Mutating a nanobody against a Tremellomycetes thioesterase domain-containing protein

The target, a thioesterase domain-containing protein from Tremellomycetes: MACLRFLDKCWQTTLAKGGHDRNVLSSLRLLEARPGYLRGVFKIGGKHLNNHNTIHGGVILSLTDTITSLSLSTHGISAPTGVSVNISTEFVRPGGIDGSDLIIVGRVEQLGRTLAYTRCEFYTPPAPPAPPPVQTTTTTDTSASTPDGAGAGEVGLGLGKLVAYGSQTKFMGGAKPILRFSKDGEDEIPLEEQK

The starting nanobody, numbered sequentially rather than by an antibody scheme: QVQLVESGGGLVQAGGSLRLSCAASGRISNVLALGWFRQAPGKERDIVAAILIIVGIEYYADSVKGRFTISRDNAKNTVYLQMNSLKPEDTAVYYCNADFLGRRRSGLGESWGQGTQVTVSS

The two are predicted to dock like this:
């Protein structure tokens, strides 16, 4: 997957610099990427906990910054992707405890001339599949549809319950893509075929 | 909502200097960045320089680095482009642009000035 490989390179470069992302967010792994879309998983450890022994809101806010910033690289823009103008996170449910995972989805909502607007959503992992019925099951198609408007963020697409959601506006200046990717993110395609 | 008025363009000999001004008015509290773009005949409008208003972080296109300087006067809501060592290739209409939060902070919006002509003679 060309898009995911490019994002992994961007993330490894960020980690190699040794700053905040390395010290706090190093358990973040990227699972899927395509233009405008990024999905990752974050393992919660003891150092990430608040006084109630759930993931600290500040860590979720840091992940908002990092995931939405990395989402810009799904359009072939090299890290670093500019500077934060604002970062916002709304907390909906407890985020998890030591040893739990958080699934994080990042999206590029709009690329302006010098600014970018991005969003993200945090989910619990999906529940394990239900055991088969005791009887031989006549297969009912219980996985036939994903709710409209939810995208890849709902049950049946490998996501649990919504924990938090966030956004970031970044000042990118005139940063331009150095690569392009196919819609599914599988292939790199020639950069300048723009009209 | 946001009005932009450019001034300071004109005719100048190669090697000379000009200073462009862009005054912003209206609903300026949501303006996050101001910038200068230019459009030569037959070409697309392309970025020259931009500044993030609150913290003053600057961006320059490679073709103007070291020659052009963007700056701001927050009290006047004005941004400037000092253009030095001008070349005939700098000939273009220069536009001021504002990028801001959209209504209800749900996205991005933009406004443009009418443009000011810069002509650099050889």
């Amino acid at each position: 997957m060309a898009c995911l490989r490019f994002l992994d390179k961007c993330w490894q470069t960020t980690l190699a610099k040794g700053g905040h992302d390395r010290n706090v967010l190093s358990s973040l792994r990227l699972l899927e990427a395509r233009p405008g879309y990024l999905r990752g998983v974050f393992k919660i450890g003891g150092k990430h906990l608040n006084n109630h022994n759930t993931i600290h809101g500040g860590v979720i806010l840091s992940l908002t910054d990092t995931i939405t910033s990395l989402s810009l690289s799904t359009h072939g823009i090299s890290a670093p992707t500019g500077v934060s103008v604002n970062i916002s996170t709304e907390f909906v449910r407890p985020g998890g405890i030591d040893g739990s995972d958080l699934i994080i989805v990042g999206r590029v909502e709009q690329l302006g001339r010098t600014l970018a607007y991005t969003r993200c959503e945090f989910y619990t992992p999906p529940a394990p599949p239900a055991p088969p019925p005791v009887q031989t099951t006549t297969t009912t198609d219980t996985s036939a549809s994903t709710p409209d408007g939810a995208g890849a963020g709902e049950v049946g697409l490998g996501l649990g319950k919504l924990v938090a959601y966030g956004s970031q506006t970044k000042f990118m200046g005139g940063a331009k893509p150095i690569l392009r990717f196919s819609k599914d993110g599988e292939d790199e395609i020639p950069l300048e075929e723009q009209k | 909502q946001v009005q932009l008025v450019e001034s300071g363009g004109g005719l100048v000999q190669a090697g000379g200097s000009l200073r462009l001004s862009c005054a912003a008015s209206g609903r300026i509290s949501n303006v996050l960045a101001l910038g200068w773009f230019r459009q030569a005949p037959g070409k697309e409008r392309d970025i020259v320089a931009a500044i993030l208003i609150i913290v003053g972080i600057e961006y320059y296109a490679d073709s103007v680095k070291g020659r052009f300087t963007i700056s701001r006067d927050n009290a006047k809501n004005t941004v400037y482009l000092q253009m030095n060592s001008l070349k005939p290739e700098d000939t273009a209409v220069y536009y001021c642009n504002a990028d801001f939060l959209g209504r209800r902070r749900s996205g991005l919006g933009e406004s443009w000035g009418q443009g000011t002509q810069v002509t650099v003679s050889s």

All structures and outcomes here come from computation, and none has been measured.

Step 1. Problem: What is the predicted effect of S106R/G107R on binding? Solution: Positive. In CDR3, S106 only grazes target Y117, whereas R106 rests against it, plausibly because its longer side chain can reach the ring. Position 107 keeps a faint contact with target Q110 and loses one with Y117. Neither mutation is tested alone, and both enter the working design.

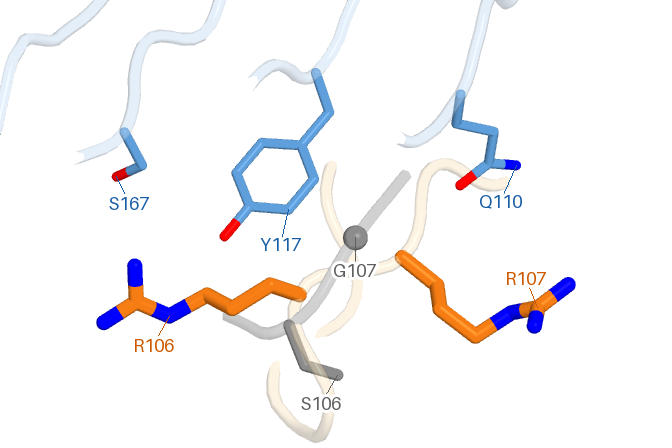
S106R/G107R near target Q110, Y117 and S167, with old side chains gray, new ones orange and target residues blue. Only one of the repeated predictions is pictured each time, with dashes for its possible hydrogen bonds; the text follows the consensus of the predictions, so the two can differ.

Step 2. Problem: I53L would impair recognition of the target. True? Solution: Not true; recognition is predicted to improve. Neither isoleucine nor leucine at this CDR2 position touches the target consistently, so the contacts do not explain the gain. I53L is kept.

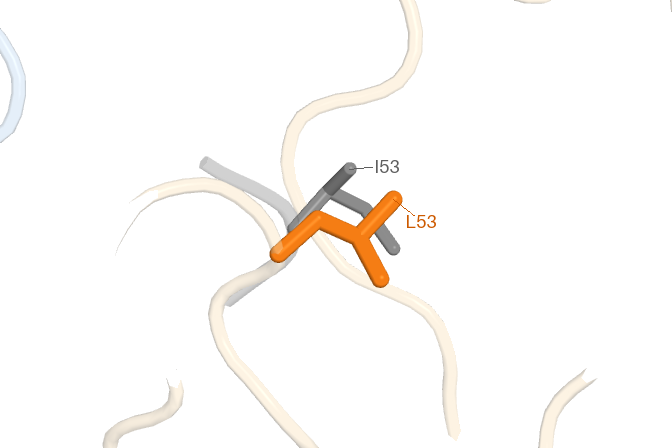
I53L, with no target residue near enough to draw.

Step 3. Problem: Is binding diminished in the V55L/D99A variant? Solution: No; predicted binding is enhanced. In CDR2, L55 gains a light touch on target V83. In CDR3, A99 stays against target L115 but gives up the aspartate's hydrogen bonds to T114. Target R113 loses its salt bridge with binder E110 and gains a hydrogen bond from the backbone of binder R45. Removing a charge beside a hydrophobic side chain may outweigh the lost bonds, though either mutation could be responsible. Both are kept.

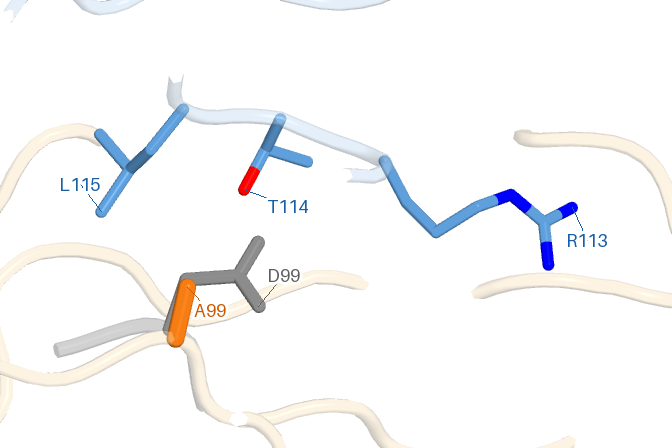
D99A beside target R113, T114 and L115.

Step 4. Problem: Would L32W/I57W bind more weakly than the working design, or more strongly? Solution: More weakly, by prediction. W32 in CDR1 adds target V85 to its contact with L115, and W57 in CDR2 adds target F171 to V83. The binder's E110 salt bridge returns in place of its R45 hydrogen bond. The bulky rings reach more residues but may fit less well. The pair is dropped.

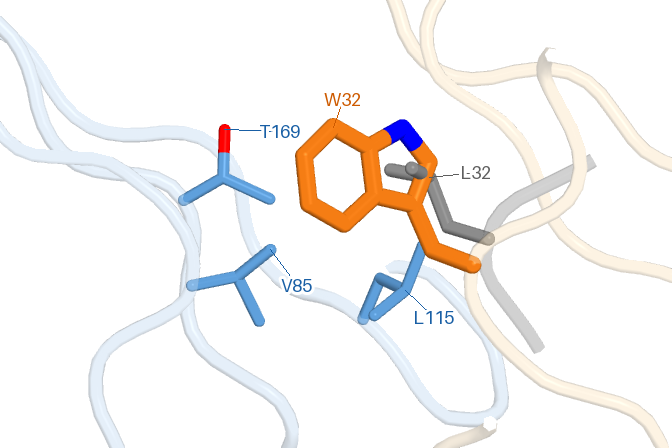
L32W beside target V85, L115 and T169.

Step 5. Problem: What effect is A50V/L52W expected to have on binding? Solution: Strongly negative. In CDR2, A50 already meets target F171, and L52 meets both V85 and F171. The larger replacements keep these partners, with V50 also reaching target T114 and W52 reaching V83. Again the binder trades its R45 bond for the E110 salt bridge. Crowding around target F171 is a reasonable inference, and neither mutation is kept.

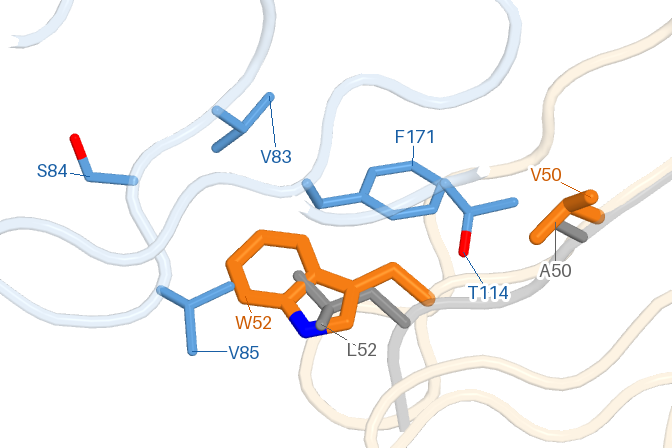
A50V/L52W among target V83, V85, T114 and F171.

Step 6. Problem: L32A/A33V would impair recognition. True? Solution: True, predicted recognition is impaired. Shortened to alanine, CDR1 position 32 hardly reaches target L115, while V33 spreads from target F171 onto T114 and L115. Despite some gains elsewhere, binder L52 leaves target V85 and binder I57 leaves V83. Moving bulk along CDR1 may unsettle the packing of CDR2. The working design stands.

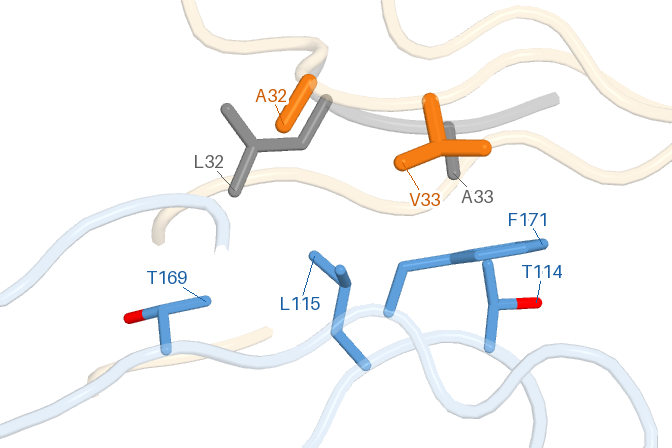
L32A/A33V beside target T114, L115, T169 and F171.

Step 7. Problem: Is binding diminished in the R107S/L108N variant? Solution: Yes, modelled binding is diminished. Both original CDR3 residues hydrogen-bond to target Q110 through the backbone. R107 also lies against target Y117, and L108 covers target Q110, L115, A116 and Y117. Afterwards S107 has no lasting contact and N108 merely brushes Q110, which bonds instead to the backbone of binder F100 and G102. Polar asparagine probably suits this largely hydrophobic patch poorly, though the serine may share the blame. Both are discarded.

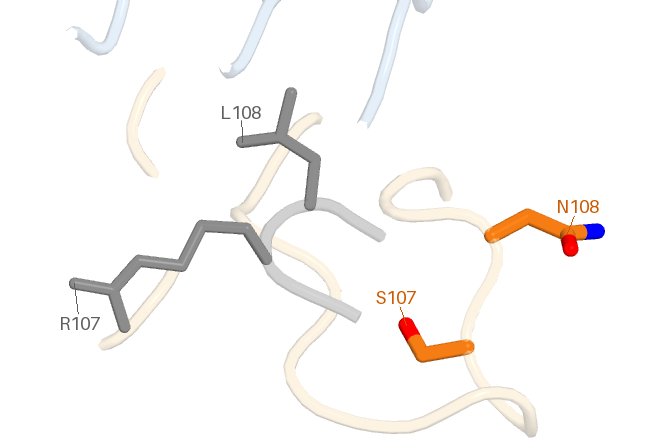
R107S/L108N, with the old binder overlaid on the new pose and no target residue close enough to draw.

Step 8. Problem: Would L52I bind more weakly than the working design, or more strongly? Solution: Much more weakly, according to the prediction. L52 spans target V85 and F171, whereas I52 holds only F171. Binder I47 also loses target G174, although binder Y59 gains a hydrogen bond to the G173 backbone. Isoleucine matches leucine in size but branches nearer the backbone, so shape appears to matter here. L52 stays.

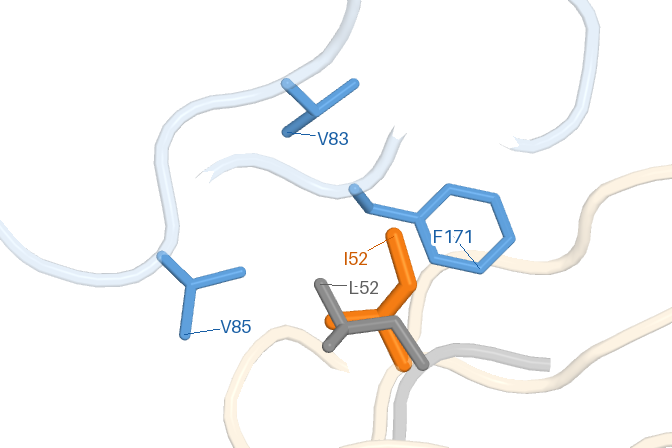
L52I beside target V83, V85 and F171.

Step 9. Problem: What is the computed effect of A33Y/I51Y on binding? Solution: Strongly negative. Y33 keeps target F171, adds T114 and L115, and hydrogen-bonds to T114, while CDR2 position 51 loses its slight touch on F171. Elsewhere, binder L52 parts from target V85, I47 moves from target G174 to F171, and the R45 bond disappears. The added rings may displace their neighbours, at a cost that one new hydrogen bond cannot repay. Neither is kept.

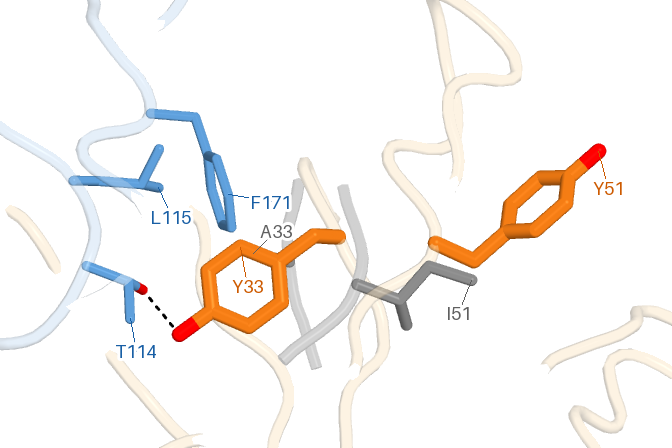
A33Y/I51Y with target T114, L115 and F171.

Step 10. Problem: Y59W/L108W would impair recognition. True? Solution: True, recognition is expected to suffer. In CDR2, W59 still covers target G173 and G174 but loses F171. W108 retains all the leucine's contacts and adds target G112. The lost contact or an awkward fit of either larger ring could account for the decline. The working design is unchanged.

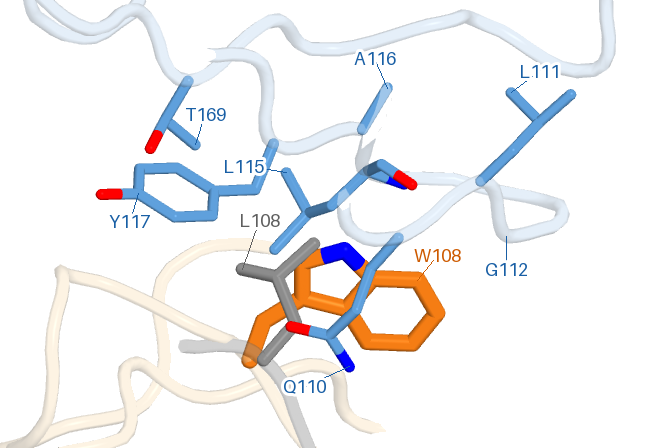
L108W among target Q110, G112, L115, A116 and Y117.

Step 11. Problem: Is binding diminished in the I57Y/A99V variant? Solution: Yes, predicted binding is greatly diminished. Beforehand, I57 sits on target V83 and A99 on target L115. Both mutations add bulk, but the variant cannot be placed reliably on the target, so its contacts are unknown and crowding is only a guess. The pair is rejected.

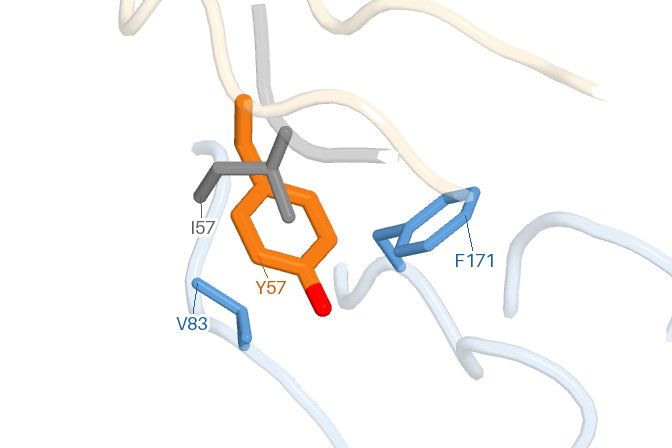
I57Y with target V83 and F171.

Step 12. Problem: Would F100W/L101F bind more weakly than the working design, or more strongly? Solution: More strongly, as modelled. In CDR3, either ring at position 100 only skims target L115. L101 has no stable partner, but F101 settles against target Y117. This pairing of aromatic rings is a plausible source of the gain, although W100 may contribute. Both join the working design.

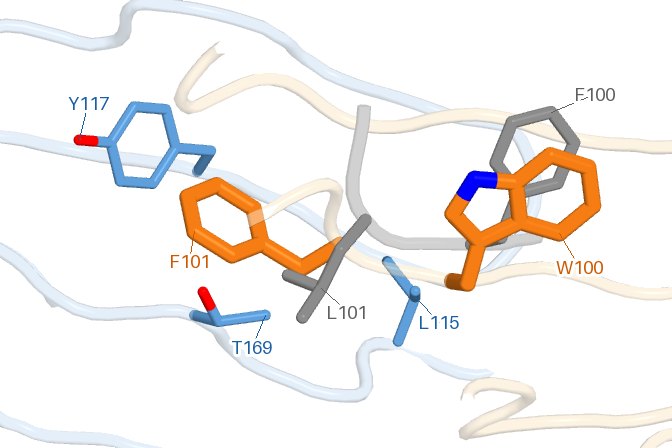
F100W/L101F near target L115, Y117 and T169.

Step 13. Problem: What is the predicted effect of L52I on binding in this updated working design? Solution: Negative. I52 keeps target F171 and reaches V83, but again loses V85. Among other shifts, binder I57 comes off target V83. Two isolated tests now suggest that leucine's reach to target V85 is valuable, and L52 is retained.

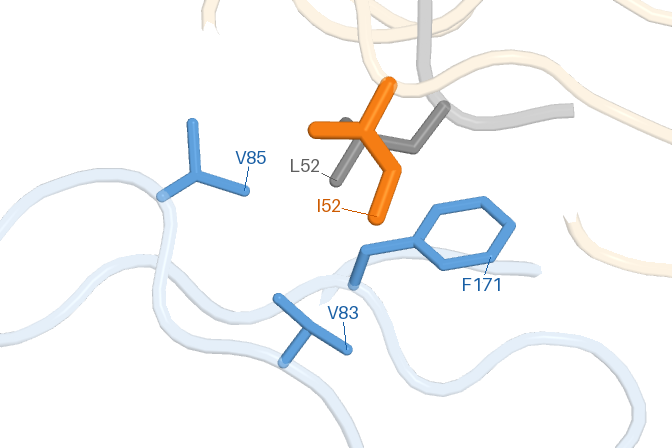
L52I with target V83, V85 and F171.

Step 14. Problem: A33V/G102N would impair recognition. True? Solution: Not true; predicted recognition stays about steady. V33 again adds target T114 and L115 to F171, while CDR3 position 102 makes no persistent contact before or after. Valine seems tolerated at 33, which hints that the loss in step 6 comes from L32A or from that combination. With no clear benefit, the pair is left out.

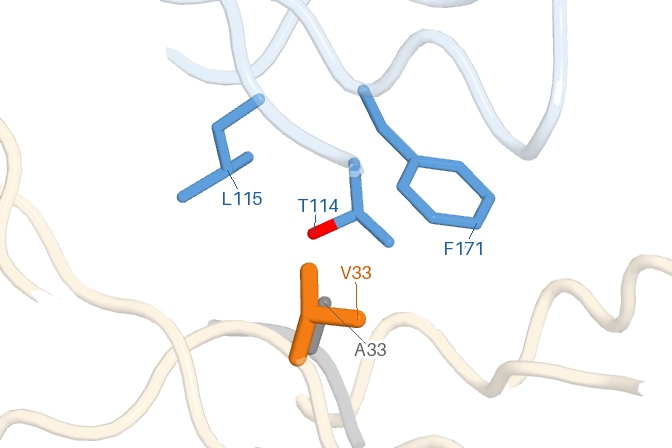
A33V beside target T114, L115 and F171.

Step 15. Problem: Is binding diminished in the S29P/L52I variant? Solution: Yes, computed binding falls sharply. CDR1 position 29 has no regular target partner as either residue. I52 once more loses target V85, and binder I57 loses target V83. The drop exceeds that in step 13, so proline may add a penalty by restricting the loop's backbone. Neither is kept.

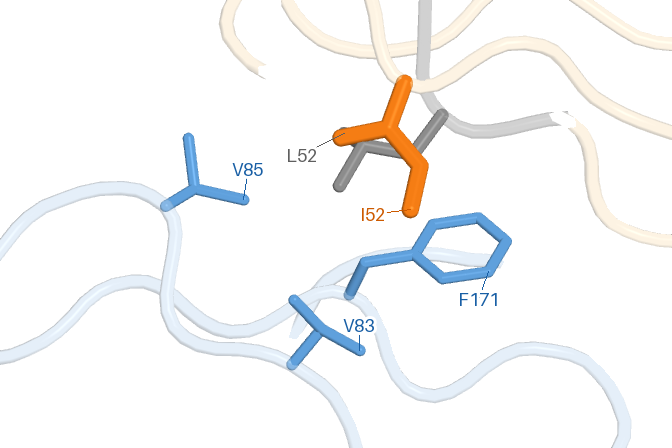
L52I near target V83, V85 and F171.

Step 16. Problem: Would L55W/L108Y bind more weakly than the working design, or more strongly? Solution: Far more weakly, by prediction. Position 55 exchanges a glancing contact with target V83 for one with S84. Y108 keeps target Q110, L115 and Y117 and hydrogen-bonds to T169, but loses A116. Binder E110 also gains contact with target R113. A flat ring may fit at 108 less snugly than leucine, consistent with step 10, but W55 could also be costly. Both are dropped.

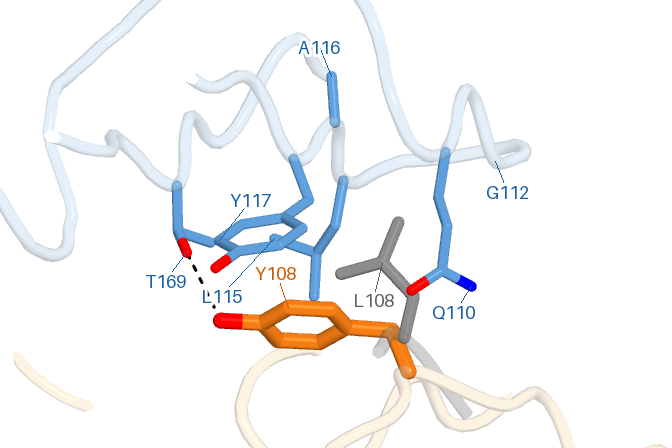
L108Y among target Q110, L115, A116, Y117 and T169.

The best design overall comes from step 12 and carries I53L/V55L/D99A/F100W/L101F/S106R/G107R. Its interface is confidently modelled, and it is predicted to bind far better than the start.

Final sequence: QVQLVESGGGLVQAGGSLRLSCAASGRISNVLALGWFRQAPGKERDIVAAILLILGIEYYADSVKGRFTISRDNAKNTVYLQMNSLKPEDTAVYYCNAAWFGRRRRRLGESWGQGTQVTVSS

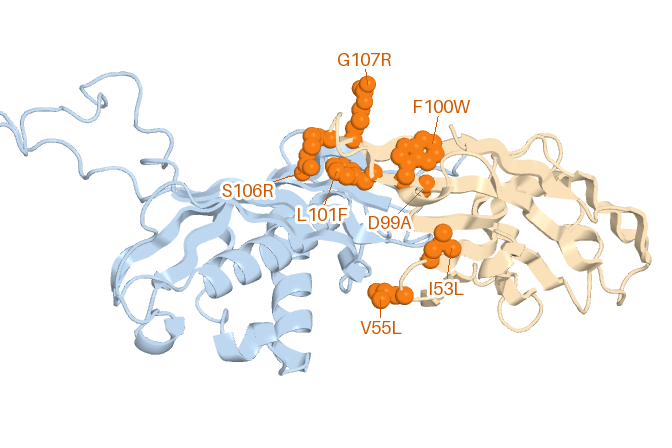
The final complex, with the target pale blue, the binder pale orange and side chains that differ from the start as orange spheres.

The predictions favor closely fitted hydrophobic side chains over the target's strands. Around target V83, V85 and F171, that means leucine at binder position 52, aliphatic L32 and I57, and small residues at 33 and 50. Around target L115 and Y117, they favor a small uncharged residue at binder 99, an aromatic ring at 101, and leucine at 108, with its backbone bond to target Q110. Apart from L52, these preferences are inferred from paired mutations.

On the target's loops, the favored design keeps binder F37 and W112 against R113, binder I47 and Y59 against G174, and binder D46 paired with K176. Of these binder positions, only 59 is varied.

The predictions disfavor isoleucine at 52, along with variants that shrink L32, put asparagine at 108, or place larger rings at 32, 33, 52, 57 or 108. Extra contacts and hydrogen bonds often accompany weaker predicted binding, so preserving the existing fit appears to matter more than adding to it.